# Antibody Fv variants against a Pseudomonas anti-anti-sigma factor

The target is an anti-anti-sigma factor from Pseudomonas.

Target sequence: MIAAESQNGVTRMAVQGEMTIYTAAELAAAWRPWLANPQSWELDLTQVPEMDGAGLQLLLLAQRELSAAGVALSLLATSPAVEQVLELCRLNSHFQGQHRA

Starting Fv, numbered sequentially along each chain: VH: EVQLVESGAEVKKPGSSVKVSCKASGDNFFGLAISWVRQAPGQGLEWMGGIEPFSGRANYAQKFQGRVTITADESTSTAYMELSSLRSEDTAVYYCARLGFGFGESGVLVLVMDVWGQGTTVTVSS VL: QSALTQPASVSGSLGQSVTISCTGSSSDIGGSNYVSWYQQHPGKAPNLMIYDTKRASGVSNRFSGSKSGNTASLTISGLQAEDEADYYCSSFIGGLAAVFGGGTKLTVL

Folding the sequences together gives this model.
């Protein structure tokens, strides 16, 4: 589901598999340890073949949690499915150009 | 701030179909999913099915499989529930509800029905 | 079967506390499943009160949720007349699929 490692104050995380209402609980559980005492996240979503509104909401929730801790979430790369959802919701630049401390 | 507005009350004959609409008010943010829940007079809440509007994936309760169709139009933020082959037992208030997230104990993700429509009364009588 | 069981009715006096139980199988409550509580006044849509053991936004701290084993509980302290309503527990059992308890009518004496 995820592969993550932290170095130099950054967590790099790859997600494999769909980010949908059917996988949301499993993904949230996998993310939970990385939200405790968090560092900034750099997400690779190239291996996410499908995303729905639940997947988007998980991204927004993770970003909010990280921002509350003074760190950021950015997307290193996205699949076509993820990009389509971001475009439909007019969030194309939301994760790339908007870091909140 | 999000509201769900359902279509008006309906009176139907046995054997016909009904289609109830549920429009999300507010702008543009397409929610997680919409569920349909009905309540017969003096009875409890009964989940009928739901739909994820981006993918169009729908799930139906076994009891309604084959008679219910749930669709969504993300461009108008509207979901629809159609129930066919109506019987008098289908007389009920039909609610739509938006699914949202909450974080329960220890940060575990929980799904909830956080916004409900006002209900659509469907009466099936001969 | 995957059913949530609630008492049909409970009652309490003004200012007292009342607890409504919701019992299911391990697939409904125990393990990784969680219960939410909804309040419904006559002629109105249900309203989310508790998710897992947390209060929904704007809900009075007189309402609290707890769970142990396969039983979840809603406790209402300092009963007021407006608390008289039907209460439903609910759980999601996979993806979009949900189940409701049969409902409990709370009467405030």
């Amino acid at each position: 589901m995820i592969a993550a490692e932290s170095q130099n104050g950054v967590t790099r995380m790859a997600v494999q598999g769909e980010m949908t209402i059917y996988t949301a609980a499993e993904l949230a559980a996998a993310w939970r340890p990385w939200l405790a005492n968090p560092q900034s996240w750099e997400l690779d979503l190239t291996q996410v073949p499908e995303m729905d509104g639940a997947g988007l909401q998980l991204l927004l929730l993770a970003q909010r949690e990280l921002s509350a801790a003074g760190v950021a979430l950015s997307l290193l790369a996205t699949s076509p499915a993820v990009e389509q959802v971001l475009e439909l919701c007019r969030l194309n630049s939301h994760f790339q150009g908007q870091h909140r401390a | 701030e999000v509201q769900l507005v359902e279509s008006g009350a309906e009176v139907k004959k046995p054997g016909s179909s009904v289609k109830v609409s549920c429009k999300a008010s507010g702008d543009n943010f397409f929610g997680l999913a919409i569920s349909w829940v009905r309540q017969a007079p003096g009875q409890g809440l009964e989940w009928m099915g739901g739909i994820e509007p981006f993918s169009g994936r729908a799930n139906y309760a076994q009891k309604f499989q084959g008679r219910v169709t749930i669709t969504a139009d993300e461009s108008t933020s509207t979901a629809y529930m159609e129930l066919s082959s109506l019987r008098s037992e289908d007389t009920a208030v039909y609610y739509c509800a938006r699914l949202g997230f909450g974080f329960g104990e220890s940060g575990v993700l929980v799904l909830v029905m956080d916004v409900w429509g006002q209900g659509t009364t469907v009466t099936v009588s001969s | 079967q995957s059913a949530l069981t609630q008492p049909a009715s409970v009652s309490g006096s003004l200012g007292q506390s009342v607890t409504i139980s919701c019992t299911g199988s391990s697939s409904d409550i125990g393990g990784s499943n969680y219960v939410s509580w909804y309040q419904q006044h006559p002629g109105k849509a249900p309203n989310l009160m508790i998710y897992d053991t947390k209060r929904a936004s704007g809900v009075s701290n007189r309402f609290s949720g707890s769970k142990s084993g396969n039983t979840a509980s809603l406790t209402i302290s300092g009963l007021q007349a407006e608390d008289e309503a039907d209460y439903y527990c609910s759980s999601f059992i996979g993806g979009l699929a949900a189940v409701f308890g049969g409902g409990t009518k709370l009467t405030v004496l």

All structures and binding outcomes here are computer predictions, not measurements.

## The CDR-H2 patch and the flank of CDR-H3

The first swap is heavy E52R, at a glutamate that rests against target D52 despite their matching negative charges. The variant underperforms in silico, so the starting design remains the reference, meaning the best design so far. The complex cannot be placed reliably, which leaves no contacts to explain why an apparently complementary charge does not help.

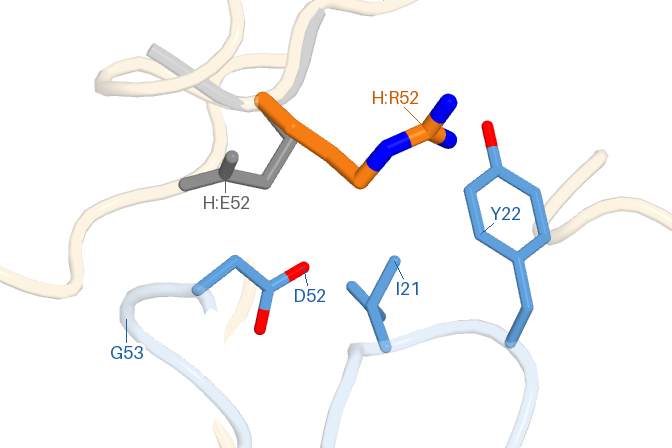
Heavy E52R laid onto the reference pose near target I21, Y22, D52 and G53, with the old side chain gray, the new one orange and target residues blue. In every panel, a dashed line is a polar contact in that particular model; the text counts only contacts that most of the models share.

Heavy L109Y replaces a leucine lying against target A24, A25, A28 and L58. It is predicted to be deleterious. No dependable pose emerges, but a bulky ring with a polar tip may be a poor match for this alanine-rich helical surface.

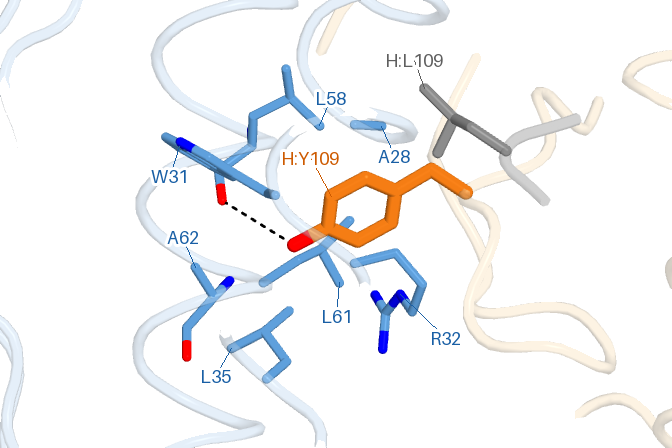
Heavy L109Y with target residues including A28, R32, L35 and L58.

Heavy F54K puts lysine where phenylalanine touches target D52, G53, L88 and C89. This is expected to reduce affinity, and the binding geometry becomes uncertain. Although lysine could in principle pair with target D52, its charge may be unwelcome beside the nonpolar part of the patch.

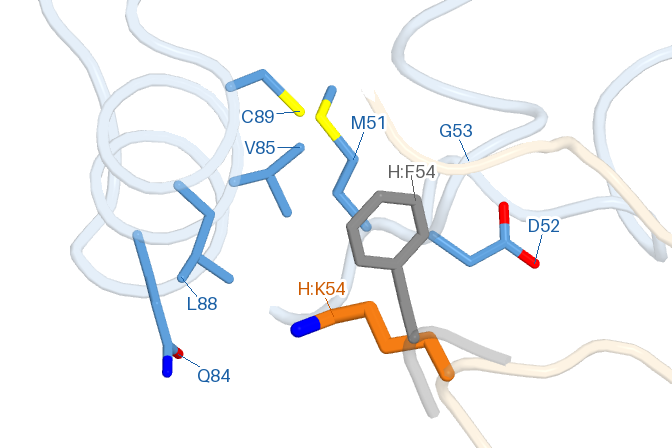
Heavy F54K with target residues including D52, V85, L88 and C89.

Heavy F54L exchanges the same ring, with the same four partners, for leucine. The variant outperforms the start in silico and becomes the reference. Leucine keeps only the contact with target D52, so extra contacts do not explain the gain. Perhaps a smaller hydrophobic group lets the loop settle more easily.

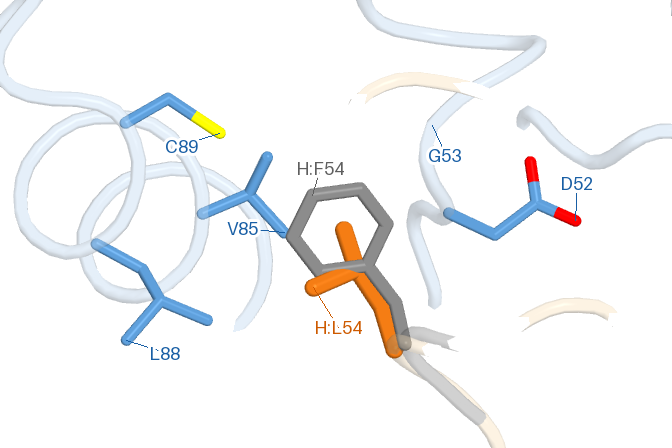
Heavy F54L beside target D52, G53, V85, L88 and C89.

Heavy R57F removes an arginine that forms salt bridges with target E18 and E50 and leans on target Y22. The swap is predicted to be deleterious. Without a trustworthy pose the reason is a guess, but a wholly nonpolar ring may sit badly next to two carboxylates.

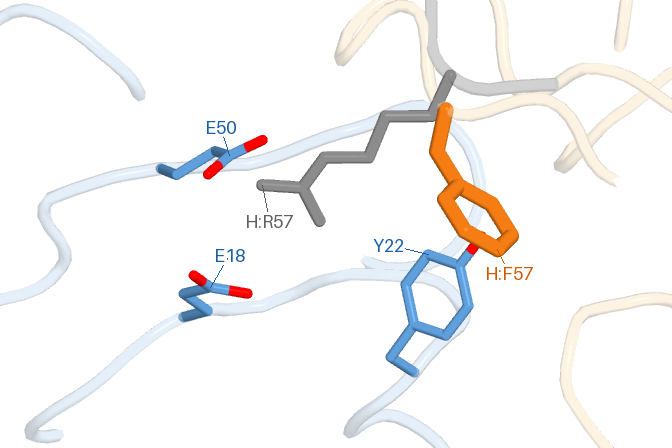
Heavy R57F laid onto the reference pose, with target E18, Y22 and E50.

## Around target Q57 and Y22

Heavy L32Y changes a CDR-H1 leucine that contacts target A54 and Q57. It is expected to enhance affinity and joins heavy F54L in the reference. Tyrosine rests against target Q57 alone, while the backbone of neighboring heavy G31 gains a hydrogen bond to that glutamine. The benefit may therefore come from how the ring positions the loop.

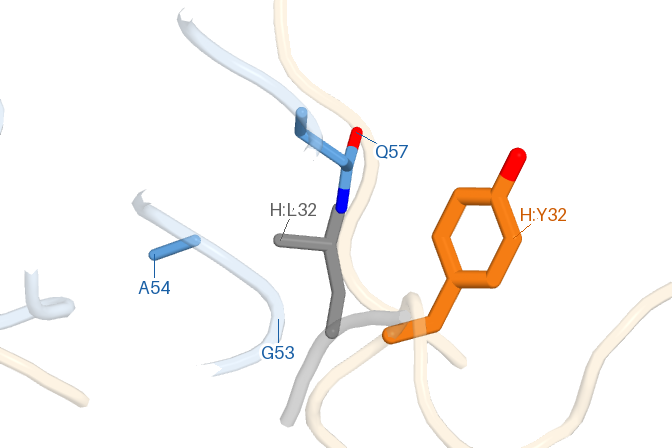
Heavy L32Y next to target G53, A54 and Q57.

Heavy F101W alters a CDR-H3 residue that touches target I21, A24, A54 and Q57 and makes a backbone hydrogen bond to the last of these. The variant underperforms in silico. Tryptophan loses both that bond and the contact with target I21, and heavy L109 comes away from target A25. The larger ring probably crowds the loop out of position.

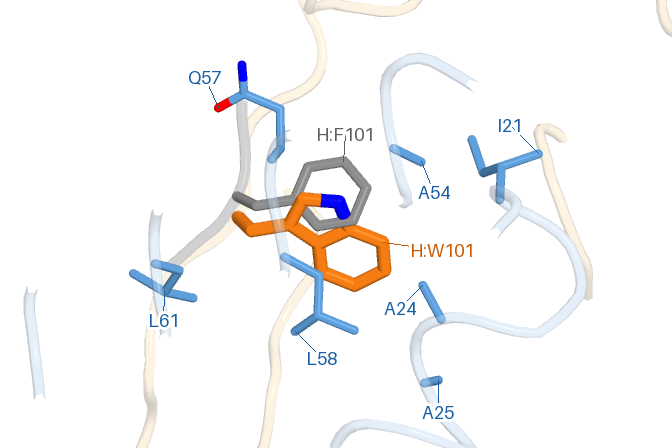
Heavy F101W with target residues including I21, A24, A54 and Q57.

Heavy R57Q returns to the arginine that pairs with target E18 and E50 and touches target Y22. The prediction is neutral, and the reference keeps arginine. Glutamine gives up the salt bridges but stays against target Y22 and hydrogen-bonds to it, while light L96 loses contact with target I21. Taken with the phenylalanine result, this suggests that polarity matters more here than positive charge.

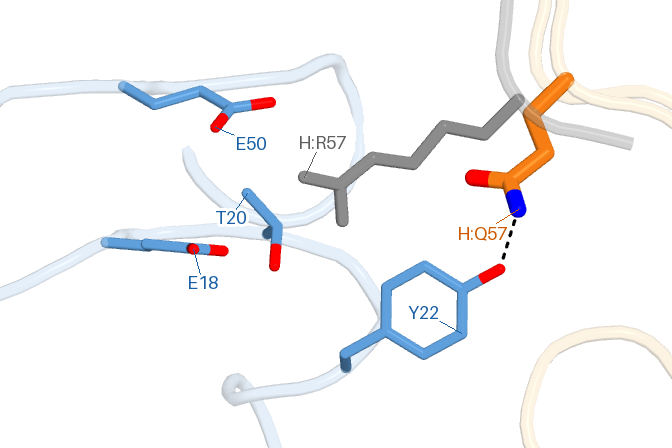
Heavy R57Q among target E18, T20, Y22 and E50.

## CDR-H3 and the target helices

Heavy L109V shortens the leucine that now covers target A24, A25 and A28. Affinity is expected to fall. Valine reaches only target A28, and heavy F101 loses its contact with target I21. Since tyrosine also underperforms, leucine seems to offer enough reach to span the alanines without excess bulk.

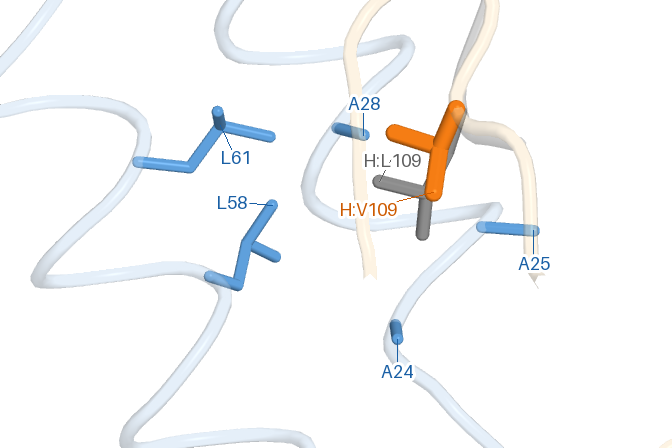
Heavy L109V facing target A24, A25, A28, L58 and L61.

Heavy F101L takes away the ring that meets target I21, A24, A54 and Q57. This variant outperforms the reference by a wide margin in silico and is carried forward. Leucine touches just target A54 and Q57 and preserves the backbone hydrogen bond to the latter. The contacts alone do not explain so large a gain, but the order of leucine over phenylalanine over tryptophan suggests that space is tight.

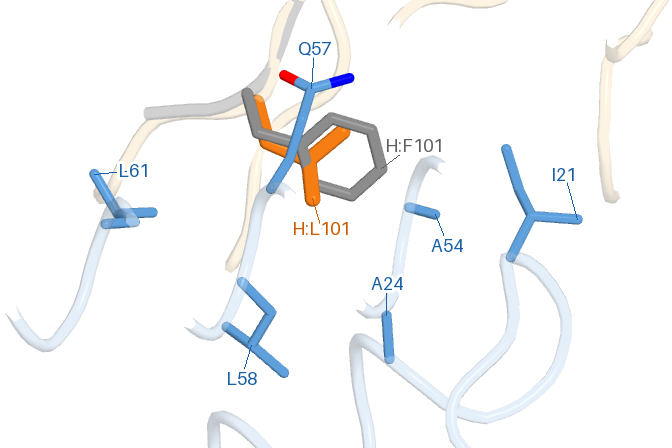
Heavy F101L with target residues including A24, A54, Q57 and L58.

## The target's C-terminal helix and the surrounding CDRs

Heavy L54N substitutes a polar amide for the leucine, which in the current reference contacts target D52 and V85. It is predicted to be deleterious. Asparagine only grazes target M51 and D52, and heavy R57 loses its salt bridge to target E50. As with lysine, the likely lesson is that this position needs nonpolar packing.

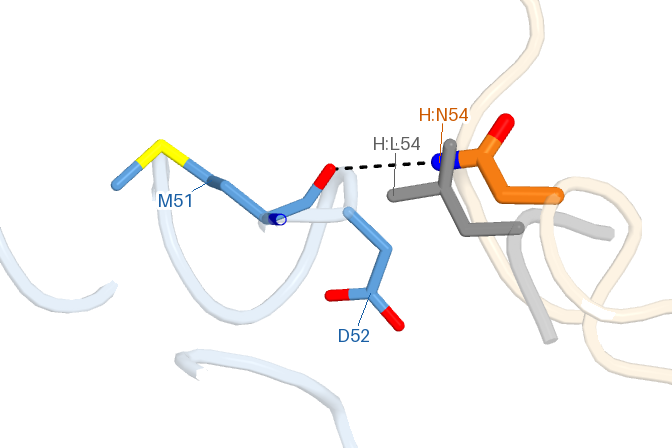
Heavy L54N near target M51 and D52, with the old binder laid onto the new pose.

One variant combines heavy F30L, heavy G31I, heavy S106G and light S32Y. Beforehand, heavy F30 merely brushes target G53, L88 and C89, heavy G31 and S106 make backbone hydrogen bonds to target Q57 and R32 respectively, and light S32 has no consistent partner. Together the swaps are predicted to be beneficial, and all four enter the reference.

Heavy L30 now sits against target L88, and heavy I31 adds side-chain contacts with target L56, Q57 and C89. Both backbone bonds survive, and light Y32 still makes no lasting contact. Better hydrophobic packing by CDR-H1 is a plausible cause, though no swap can be credited individually.

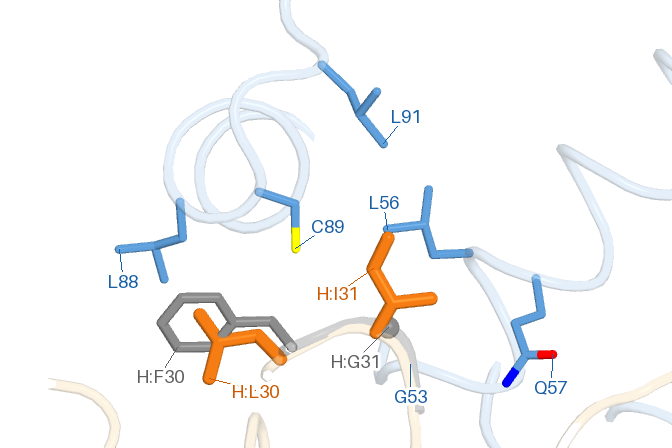
Heavy G31I and F30L with target residues including L56, Q57, L88 and C89.

Heavy R57T, A58T, L99I and G106D also come as a set. In the reference, heavy R57 pairs with target E50, heavy A58 has no regular contact, and the backbones of heavy L99 and G106 bond to target Q57 and R32 respectively. Predicted affinity is about unchanged, so none is kept.

Heavy T57 trades the salt bridge for contact with target Y22, heavy I99 picks up target I21, and both backbone bonds persist. Heavy T58 stays unengaged, while heavy L109 reaches target L58 and light Y32 reaches target E26. The added packing may offset the lost charge pair, but the individual effects cannot be separated.

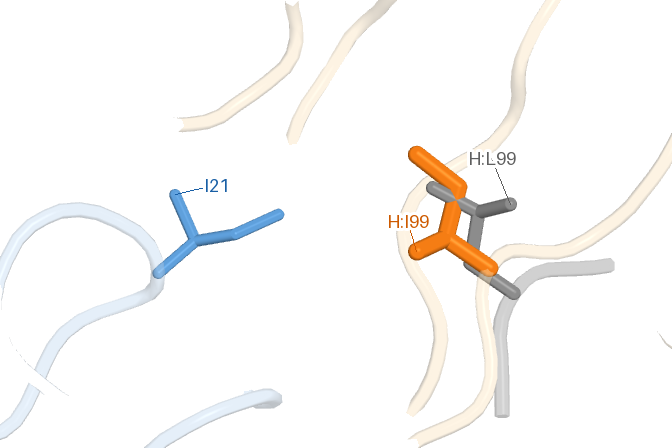
Heavy L99I beside target I21.

## CDR-H3 near target L61 and R32

Heavy L101P replaces the leucine that touches target A54 and Q57 and bonds to that glutamine through its backbone. It is expected to reduce affinity sharply. Proline contacts target Q57 and L61, but the backbone bonds to target Q57 from heavy positions 101 and 99 both disappear. Heavy L30 also loses target L88, and heavy I31 loses target C89. Proline lacks an amide hydrogen and restricts backbone geometry, which probably disrupts this network and shifts CDR-H1 with it.

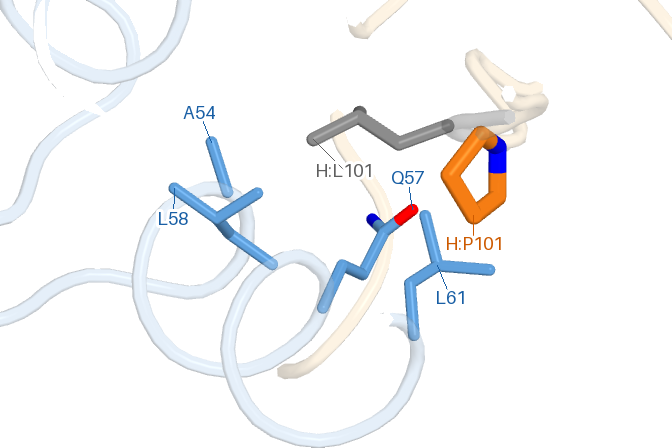
Heavy L101P with target A54, Q57, L58 and L61.

Heavy V108L lengthens a side chain that only skims target R32. The swap is predicted to be neutral and is not retained. Leucine finds no stable partner, although heavy L54 gains a contact with target C89. This position appears too peripheral for a conservative change to matter.

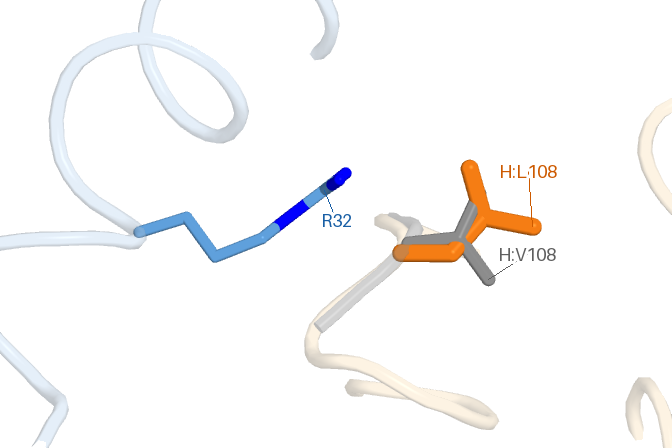
Heavy V108L near target R32.

Heavy G102V adds a side chain to a glycine in glancing contact with target L61. It performs on a par with the reference in silico, so glycine stays. Valine makes the same faint contact, suggesting that there is room here but little to grip.

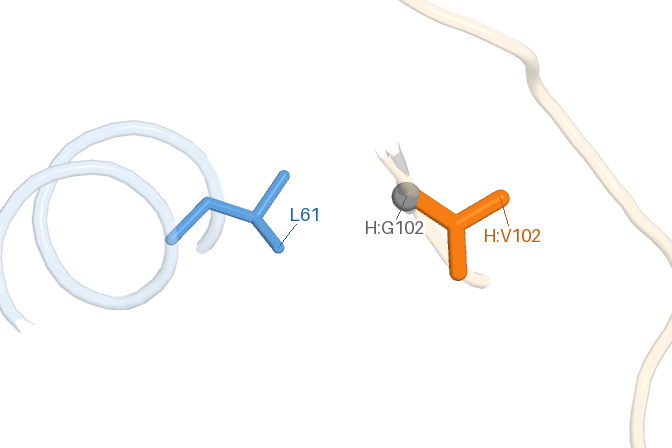
Heavy G102V near target L61.

## The whole interface

The best design carries heavy F30L, G31I, L32Y, F54L, F101L and S106G, plus light S32Y. It far outperforms the start in silico, and its interface is modelled with confidence.

Its sequence is: VH: EVQLVESGAEVKKPGSSVKVSCKASGDNFLIYAISWVRQAPGQGLEWMGGIEPLSGRANYAQKFQGRVTITADESTSTAYMELSSLRSEDTAVYYCARLGLGFGEGGVLVLVMDVWGQGTTVTVSS VL: QSALTQPASVSGSLGQSVTISCTGSSSDIGGYNYVSWYQQHPGKAPNLMIYDTKRASGVSNRFSGSKSGNTASLTISGLQAEDEADYYCSSFIGGLAAVFGGGTKLTVL

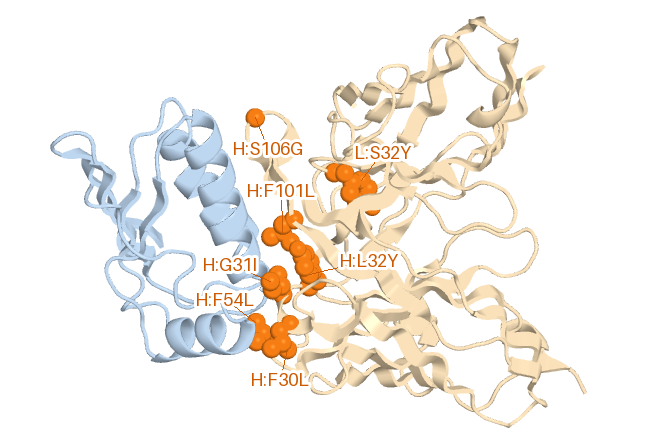
The final complex, with the target pale blue, the binder pale orange and side chains that differ from the start as orange spheres.

The predictions favor a binder that surrounds target Q57 with backbone hydrogen bonds from heavy positions 31, 99 and 101, with tyrosine at heavy 32 alongside. Leucine is the preferred side chain among those tried at heavy 101, at heavy 54 against target D52 and V85, and at heavy 109 across target A24, A25 and A28. Aliphatic residues at heavy 30 and 31 cover target L56, L88 and C89, though they are supported only as part of a group.

Heavy F103 lies against target L35, L58, L61 and E65, and heavy L111 and light L96 meet target I21, but no alternatives are tested there. At the acidic edge, the predictions favor glutamate over arginine at heavy 52 and a polar residue at heavy 57, where arginine and glutamine fare alike.

They argue against aromatic bulk at heavy 57, 101 and 109, lysine or asparagine at heavy 54, shortening heavy 109, and especially proline at heavy 101. Overall, they favor side chains that fit the available space and preserve the backbone bonds, even when those side chains touch less of the target.